# A helical minibinder against a MerR family regulator

A lone histidine stands among the leucines of the binding site on the target, a MerR family transcriptional regulator from Actinomycetes. It lies on a long helix whose hydrophobic face runs from a short loop at one end to a cluster of charged residues at the other.

Target sequence: MTTPRYVLARRPGMQLDDFAKRCALHPDMVRRLVALGLVACQQDARGDLRFEPSALLTVGRIQRLRTGLGLNYAAIGLVLDLLDHIEELESDSRRRRASRWTSTS

Starting sequence of the 93-residue minibinder: SEEERQKRAILRFARRRVEILRRIRRRAREKGDEERLRRVAYIFGLIIFILAKNSGRYSDEEVERLFDKAVRLAYSDPEEYERLFEELAREYQ

This is the structural model for those sequences.
């Protein structure tokens, strides 16, 4: 009688094929987005790519910019950077106002 | 055409961002926040970079020069920044 092999409890994130299917993209296109630094992922113990659910939101943003503005992926990176900088400025203003209130107590 | 629709979308995107940045710059000037003013100027520059690059009318070297000029103007001469923006915007009409 052979002892069953243990199945690892959980792997973080989605495998590439599942992630690509949920994004409606070919896996090669997902690899390109990762190579361009537009989508983050992790590697598991076997070296396979794993994607957190939040990466689905990032791809959705990229796809809307591509279809809405007709930009190539390099230009989409610049637009994302621009949007992130604006959000940082807006968030910093909110934090400074909140900090001022807490420090007056 | 599809190209014309895309150009209109890009220009509309850029105009909306300039409006947001003007408000942020105004508030930063009122507070004397020099670090924020420089960060805002950089973002104004990115808008010019995106417009110039996507127009297809400029070499990479020309786009870089326009970016550097736009950052400087956004910080030091907002009226001249606006003239530069509108010059590029005409290429999208």
């Amino acid at each position: 009688m052979t002892t069953p092999r243990y199945v690892l409890a959980r792997r973080p994130g989605m495998q590439l094929d599942d992630f690509a299917k949920r994004c409606a993209l070919h896996p090669d296109m997902v690899r390109r987005l990762v190579a361009l630094g537009l989508v983050a992922c992790q590697q598991d113990a076997r070296g396979d790519l794993r994607f957190e659910p939040s990466a689905l939101l990032t791809v959705g943003r990229i796809q809307r910019l591509r279809t809405g503005l007709g930009l190539n992926y390099a230009a989409i990176g610049l637009v994302l950077d621009l949007l992130d900088h604006i959000e940082e400025l807006e968030s910093d203003s909110r934090r400074r106002r909140a900090s001022r209130w807490t420090s007056t107590s | 055409s599809e190209e014309e629709r895309q150009k209109r979308a890009i220009l509309r995107f850029a105009r909306r961002r300039v409006e947001i940045l003007r408000r942020i710059r105004r508030r930063a000037r009122e507070k004397g926040d020099e670090e924020r003013l420089r960060r805002v100027a950089y973002i104004f520059g990115l808008i010019i970079f995106i417009l110039a690059k996507n127009s297809g009318r400029y070499s990479d070297e020309e786009v870089e020069r326009l970016f550097d000029k736009a950052v400087r103007l956004a910080y030091s001469d907002p009226e001249e920044y606006e003239r530069l923006f509108e010059e590029l915007a005409r290429e999208y009409q």

Every complex described here was computed, and the effect of each mutation was estimated from those models rather than measured.

In the starting design, which served as the first lead, binder helix 1 ran along the target from Leu69 and Gly70 to Leu89. Helix 2 ran back from the charged end, past target His85, to Leu71 in the loop.

## The binding face of helix 2

The first mutant changed binder Phe49 to Asp and was predicted to bind more weakly. The phenylalanine had rested against target Leu78, whereas the mutant could not be placed reliably on the target. A short, charged side chain was probably a poor partner for leucine, which offers nothing to replace the water that a carboxylate sheds on burial.

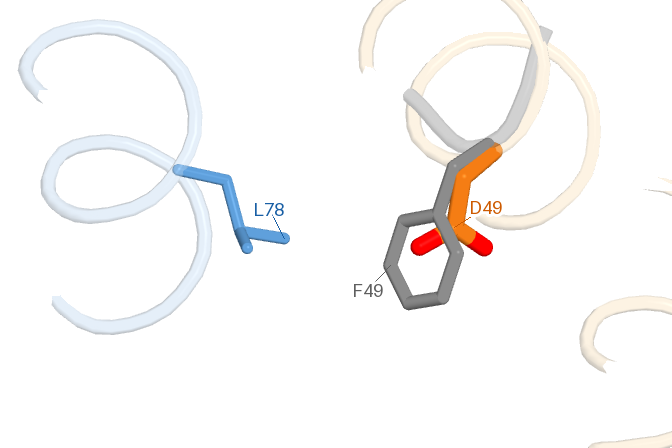
Phe49 to Asp is overlaid on the earlier pose beside target Leu78, with the old side chain gray, the new one orange and the target residue blue. The close-ups each come from a single predicted structure, whose polar contacts are dashed; the text counts only contacts that most of the models share.

Mutating binder Ile43 to His also weakened the modelled interaction. Isoleucine had fitted against target His85, Ile86 and Leu89, and with histidine the binding arrangement became uncertain. The wider, more polar ring may have been hard to accommodate between the helices.

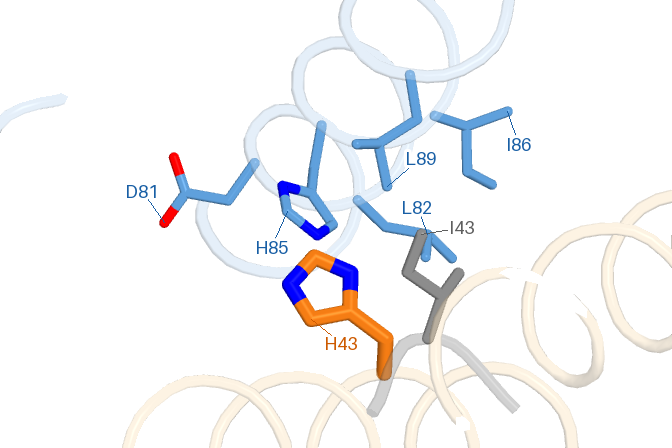
Ile43 to His is shown with target Asp81, Leu82, His85, Ile86 and Leu89.

## The ends of the interface

A mutant combining binder Asp33 to Ser with Asn54 to Asp was expected to be a weaker binder. Asp33, in the loop between the helices, had formed a salt bridge with target Arg96, while Asn54, at the far end of helix 2, had touched target Leu71. No dependable complex emerged. Either the removal of an ion pair or the new charge beside a leucine could have been responsible.

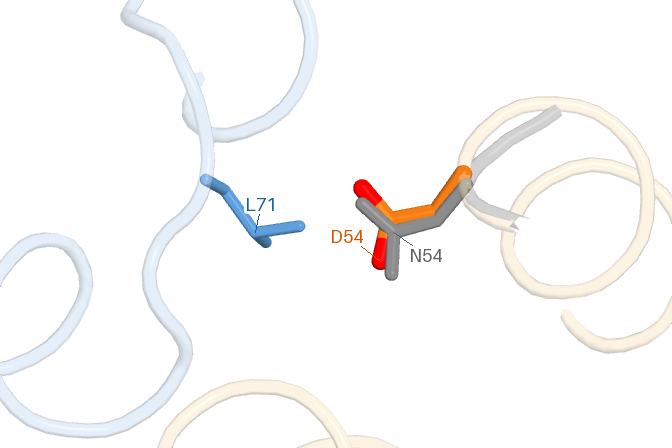
Asn54 to Asp is superimposed on the earlier pose next to target Leu71.

With binder Lys31 to Glu, the modelled interaction became stronger, and this mutant became the current lead. Neither residue, at the end of helix 1, kept a consistent contact with the target. Elsewhere, binder Arg39 gained a salt bridge to target Asp92 and binder Ile50 reached target Leu82, while binder Arg17 left target Ile86. A negative charge may have suited the neighbourhood of target Arg96, although no direct contact established this.

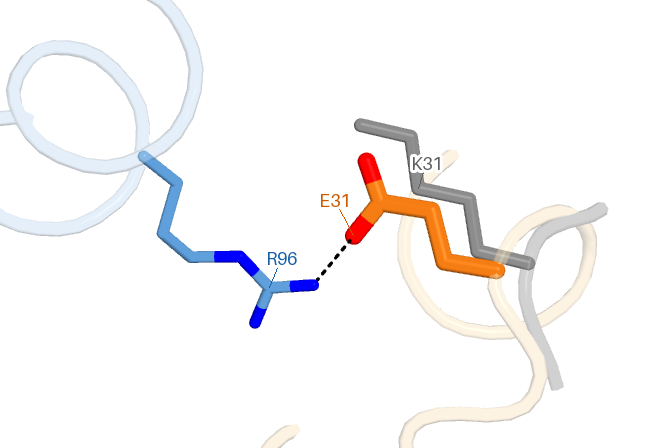
Lys31 to Glu appears with target Arg96.

## The hydrophobic face and its charged border

Changing binder Ala9 to Leu gave a mutant predicted to bind far more weakly than the current lead. The alanine, in helix 1, had only grazed target Gly68 and Leu69, and leucine left the binder without a well-defined placement. There was probably too little room here for a large side chain.

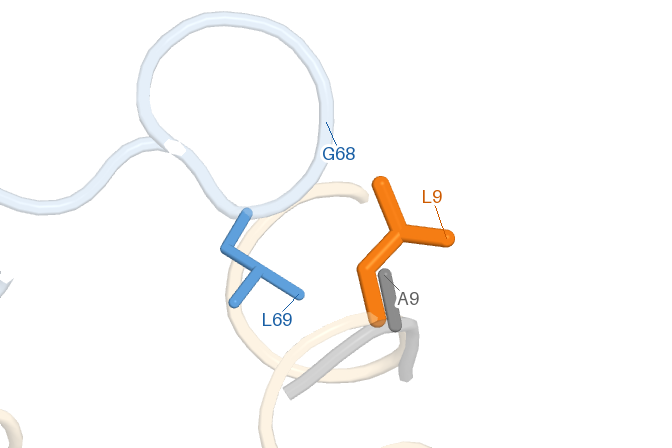
Ala9 to Leu is overlaid on the earlier pose beside target Gly68 and Leu69.

Binder Arg36 to Tyr made the modelled interaction much weaker. From the start of helix 2, arginine had formed a hydrogen bond to the backbone of target Leu89 and a salt bridge with Asp92, despite the nearby positive charge of Arg96. The mutant gave no trustworthy complex, plausibly because a neutral ring could not replace that ion pair.

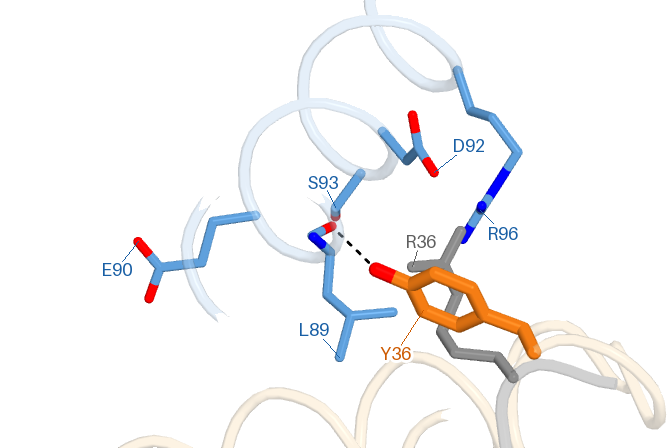
Arg36 to Tyr is shown among target Leu89, Glu90, Asp92, Ser93 and Arg96.

The mutant carrying binder Phe13 to Leu was expected to be a much weaker binder. The ring had extended from helix 1 across target Leu69, Val79 and Leu83, and without it the binder's position was unresolved. Since leucine is also hydrophobic, the result suggested that this patch needed the size or flat shape of the ring.

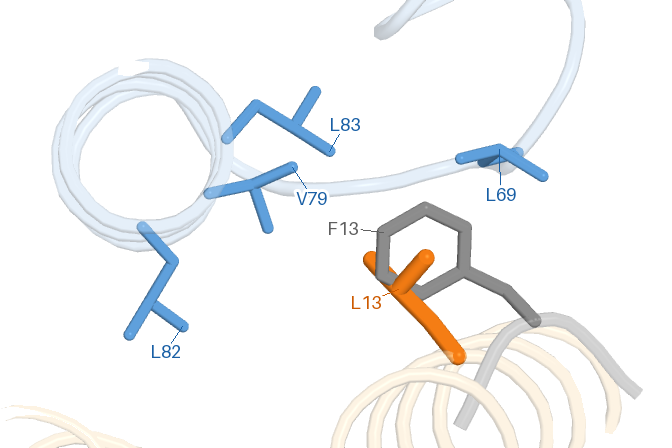
Phe13 to Leu is drawn with target Leu69, Val79, Leu82 and Leu83.

Mutating binder Arg36 to Phe lowered the predicted binding sharply. As with tyrosine, no reliable arrangement was found. Phenylalanine could neither pair with target Asp92 nor donate a hydrogen bond to the Leu89 backbone, and rigid rings seemed ill suited to this polar surface.

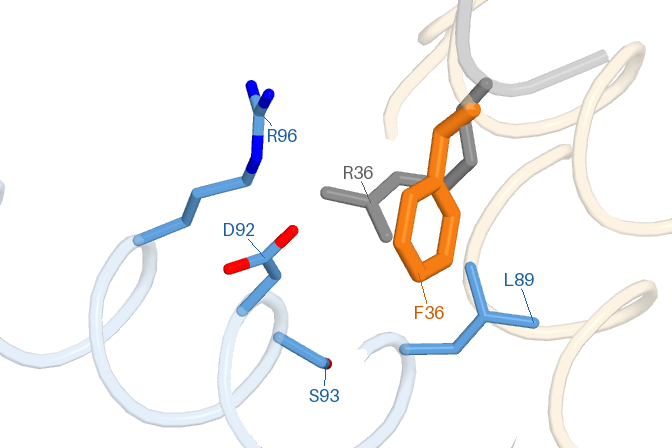
Arg36 to Phe appears beside target Leu89, Asp92, Ser93 and Arg96.

With binder Phe13 to Glu, the design was predicted to bind far more weakly. Its contacts could not be assigned with confidence, but in the earlier arrangement a carboxylate would have faced target Leu69, Val79 and Leu83. This probably added the cost of burying a charge to the loss of the ring.

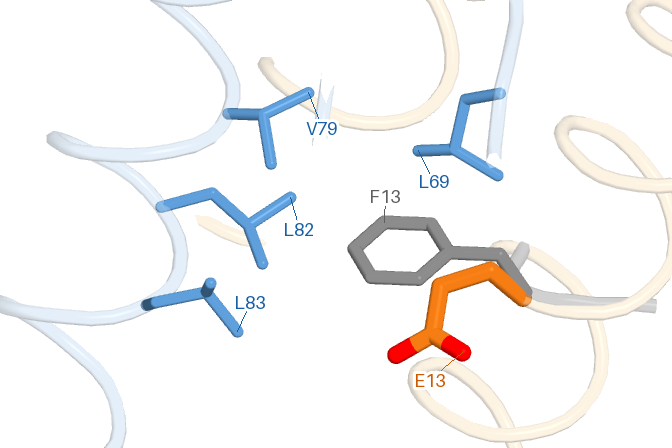
Phe13 to Glu is laid over the earlier pose with target Leu69, Val79, Leu82 and Leu83.

Pairing binder Phe13 to Val with Arg17 to Glu greatly weakened the modelled interaction. Arg17 had lain against target Leu82, one helical turn beyond Phe13 and its hydrophobic patch, and the mutant had no settled placement. The small valine may have left that patch uncovered, but its effect could not be separated from the charge reversal.

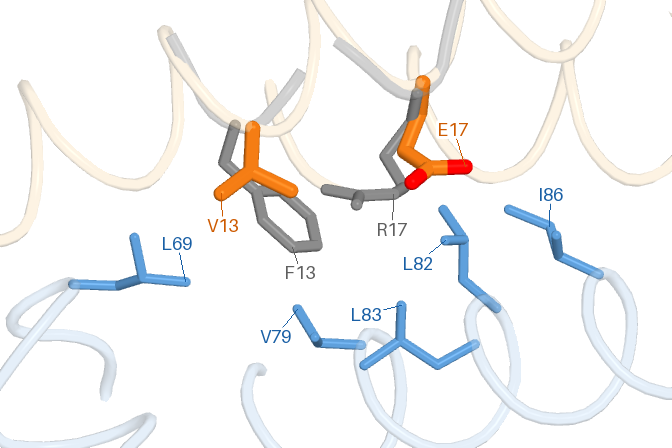
Phe13 to Val and Arg17 to Glu are overlaid on the earlier pose near target Leu69, Val79, Leu82, Leu83 and Ile86.

Binder Arg17 to Lys together with Leu21 to Tyr was likewise expected to give a far weaker binder. The original helix 1 residues had touched target Leu82 and Ile86, respectively, and the new complex was too uncertain to interpret. Lysine preserved the charge, so crowding by tyrosine or the loss of arginine's shape were plausible causes, though neither was tested alone.

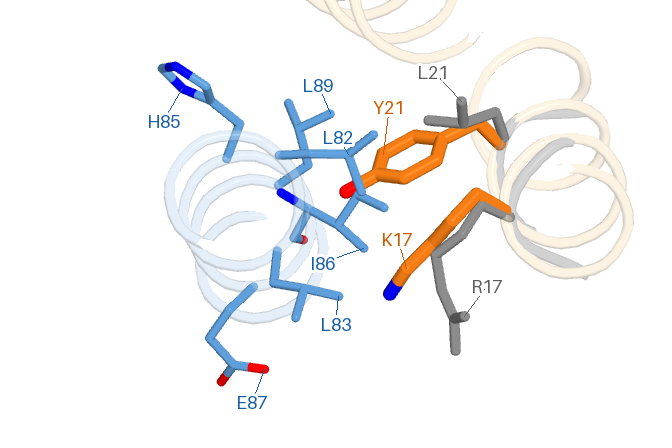
Arg17 to Lys and Leu21 to Tyr are shown with target Leu82, Leu83, His85, Ile86, Glu87 and Leu89.

## The target helix from His85 to Arg97

The mutant with binder Ile43 to Pro was predicted to bind more tightly and became the current lead, retaining Glu31. Proline kept the contact with target His85 but gave up Ile86 and Leu89. Binder Phe13 now reached target Leu82, binder Arg17 regained target Ile86, and binder Glu35 paired with target Arg96, while binder Arg36 lost its bridge to target Asp92. Proline usually disrupts helices, but here its compactness or a local bend may have let the helices settle differently, which would fit the poorer result with the larger histidine.

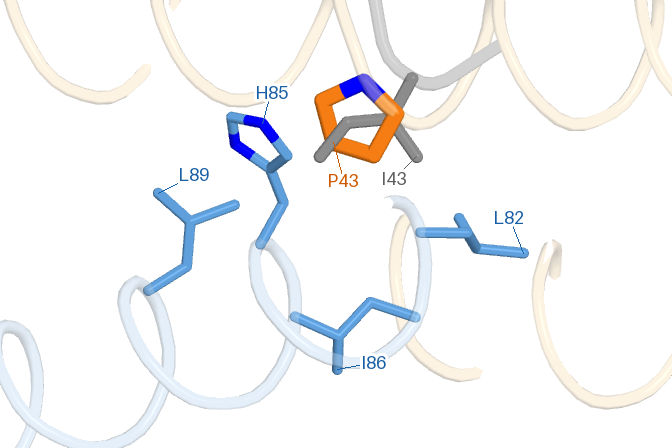
Ile43 to Pro is drawn against target Leu82, His85, Ile86 and Leu89.

Binder Arg27 to Glu left the predicted binding essentially unchanged and was not carried forward. The arginine, late in helix 1, had sat near the like charge of target Arg97, whereas glutamate formed a hydrogen bond with target Ser93. Binder Arg36 also came to rest on target Arg96. Losses may have offset these gains, since binder Arg17 left target Leu83, Glu35 lost its salt bridge and Arg36 lost its hydrogen bond to the target backbone.

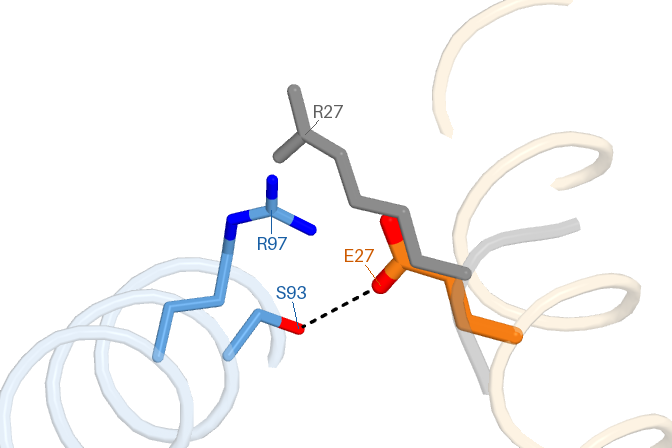
Arg27 to Glu appears with target Ser93 and Arg97.

## Around the target loop

Combining binder Gln6 to Ala with Leu51 to Ile made the modelled interaction far weaker. Glutamine, early in helix 1, had lain against target Gly70, while alanine only brushed Leu69. Position 51 made no lasting target contact with either residue. Binder Ile10 and Asn54 lost target Leu69 and Leu71, respectively, and binder Arg36 lost its hydrogen bond to target Leu89. Shortening Gln6 may have loosened this end, although an effect of Ile51 on helix 2 could not be excluded.

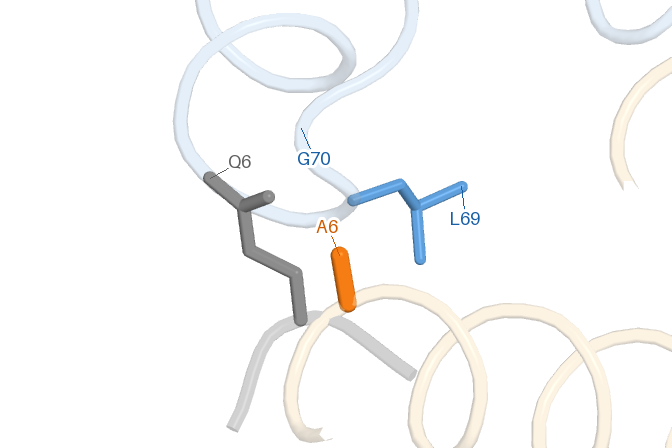
Gln6 to Ala is shown beside target Leu69 and Gly70.

A mutant carrying binder Ile10 to Leu and Lys53 to Val was expected to be a stronger binder, and both mutations entered the current lead. Leu10 touched target Leu69 and Leu71, just as isoleucine had. Lys53 had scarcely reached target Leu78, but valine nestled against Ala74, Ala75 and Leu78 and formed a backbone hydrogen bond to Asn72. Binder Gln6 and Asn54 gained hydrogen bonds to the target backbone at Thr67 and Gly70, although Phe13 and Arg17 lost some packing. The contacts suggested that a compact hydrophobic residue drew helix 2 closer to the loop, but neither mutation was isolated.

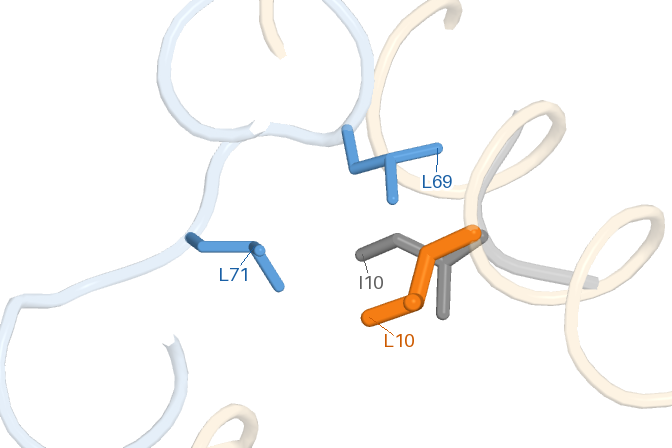
Ile10 to Leu is drawn with target Leu69 and Leu71.

Changing binder Gln6 to Met produced a mutant predicted to bind more weakly. Methionine still touched target Gly70 but lost the contact with Leu69 and the hydrogen bond to the Thr67 backbone. Binder Leu10 also left target Leu69, and binder Asn54 lost its bond to target Gly70. Because the two side chains are similar in length, the glutamine amide appeared to matter.

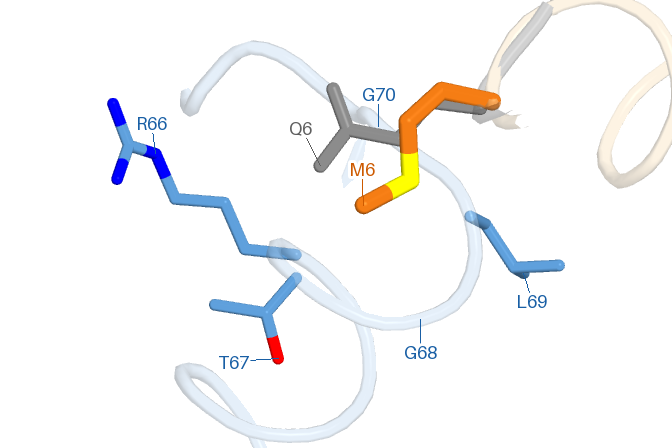
Gln6 to Met appears alongside target Arg66, Thr67, Gly68, Leu69 and Gly70.

## The charged end of the target helix

Binder Glu31 to Gln made no appreciable difference to the modelled interaction, so the current lead kept glutamate. Glutamate had held no consistent contact, and glutamine merely skimmed target Arg100, while binder Arg36 slipped off target Leu89. The earlier gain at this position may therefore have owed more to removing lysine than to adding a negative charge.

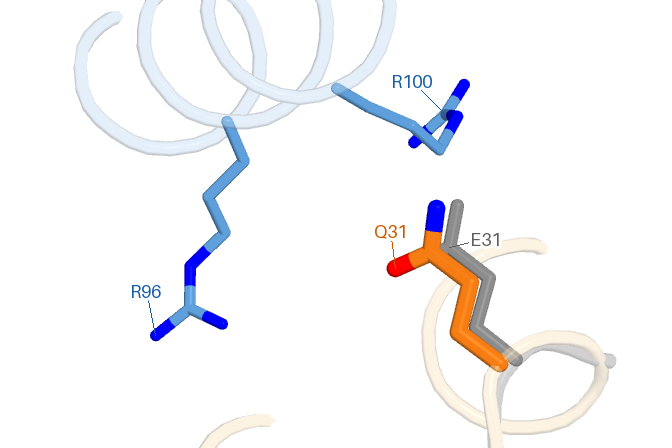
Glu31 to Gln is shown with target Arg96 and Arg100.

Binder Phe13 to Leu combined with Arg36 to Met was expected to yield a weaker binder. Leu13 lost target Val79 and Leu83 and hardly reached Leu69. Met36 lay along target Asp92, Ser93 and Arg96, but without arginine's salt bridge to Asp92 or hydrogen bond to Ser93. Among other shifts, binder Glu31 paired with target Arg100, and binder Pro43 moved from target His85 to Leu89. The decline agreed with the earlier result for Leu13 alone, leaving methionine's own effect unknown.

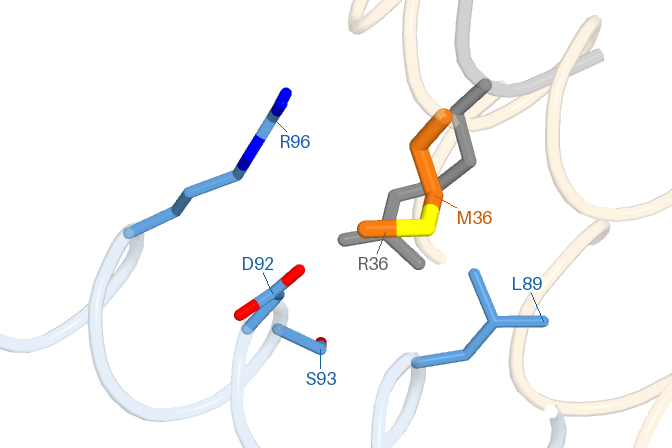
Arg36 to Met is drawn among target Leu89, Asp92, Ser93 and Arg96.

When binder Arg27 to Glu was introduced again, now alongside Leu10 and Val53, the mutant was predicted to bind more tightly and was kept. Glutamate again bonded to target Ser93, and this time it also formed a salt bridge with Arg97, replacing a likely repulsion with an attraction. Binder Ile20 and Arg23 engaged target Glu90 through packing and a salt bridge, respectively, and binder Arg5 bonded to the backbone of target Thr67. Binder Arg17 and Arg36 gave up target Leu82 and Leu89. The benefit of this charge reversal apparently depended on the surrounding sequence.

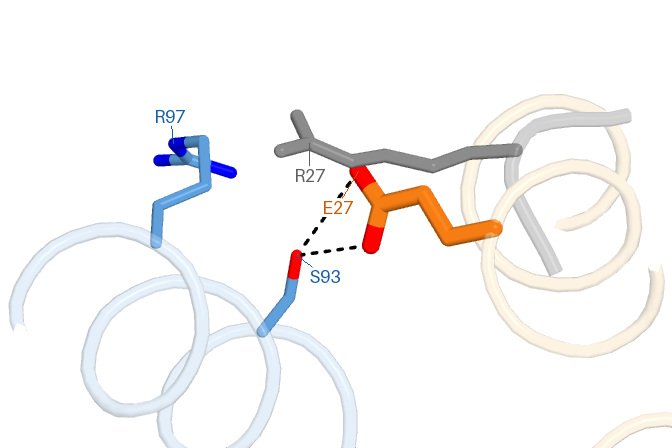
Arg27 to Glu is shown beside target Ser93 and Arg97.

## The whole interface

This last mutant was the best overall and was predicted to bind far more tightly than the starting design, with a confidently modelled interface. It carried Ile10 to Leu, Arg27 to Glu, Lys31 to Glu, Ile43 to Pro and Lys53 to Val.

Final sequence: SEEERQKRALLRFARRRVEILRRIRREAREEGDEERLRRVAYPFGLIIFILAVNSGRYSDEEVERLFDKAVRLAYSDPEEYERLFEELAREYQ

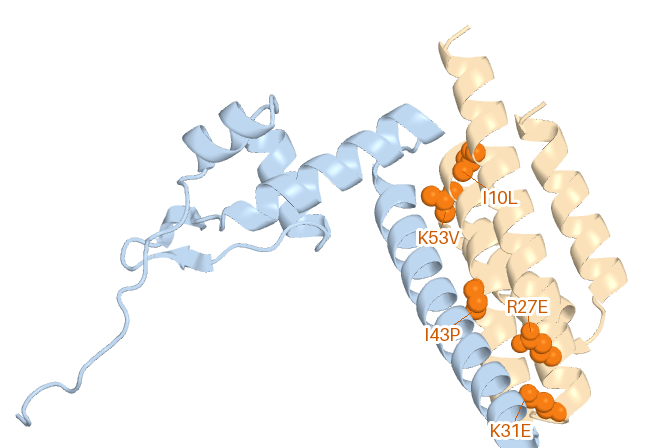
The final complex is shown with the target pale blue, the binder pale orange and the side chains that differ from the start as orange spheres.

The predictions favored a binder with a hydrophobic centre and polar anchors at both ends. In the centre, they preferred aromatic Phe13 against target Leu69, Val79 and Leu83, hydrophobic Phe49 against target Leu78, and compact Pro43 beside target His85. Near the target loop, they favored the nonpolar pair Leu10 and Val53, with binder Gln6 and Asn54 donating hydrogen bonds to the target backbone. At the charged end, the best model matched binder Arg36 and Arg39 with target Asp92, binder Glu27 with target Arg97, and binder Glu31 and Asp33 with target Arg96.

The models argued against acidic residues at binder positions 13 and 49, a smaller side chain at 13, added bulk at 9, histidine at 43, aromatic rings at 36 and loss of the amide at 6. They also disfavored positive charges at 31 and, in the final background, at 27, near the target's own arginines.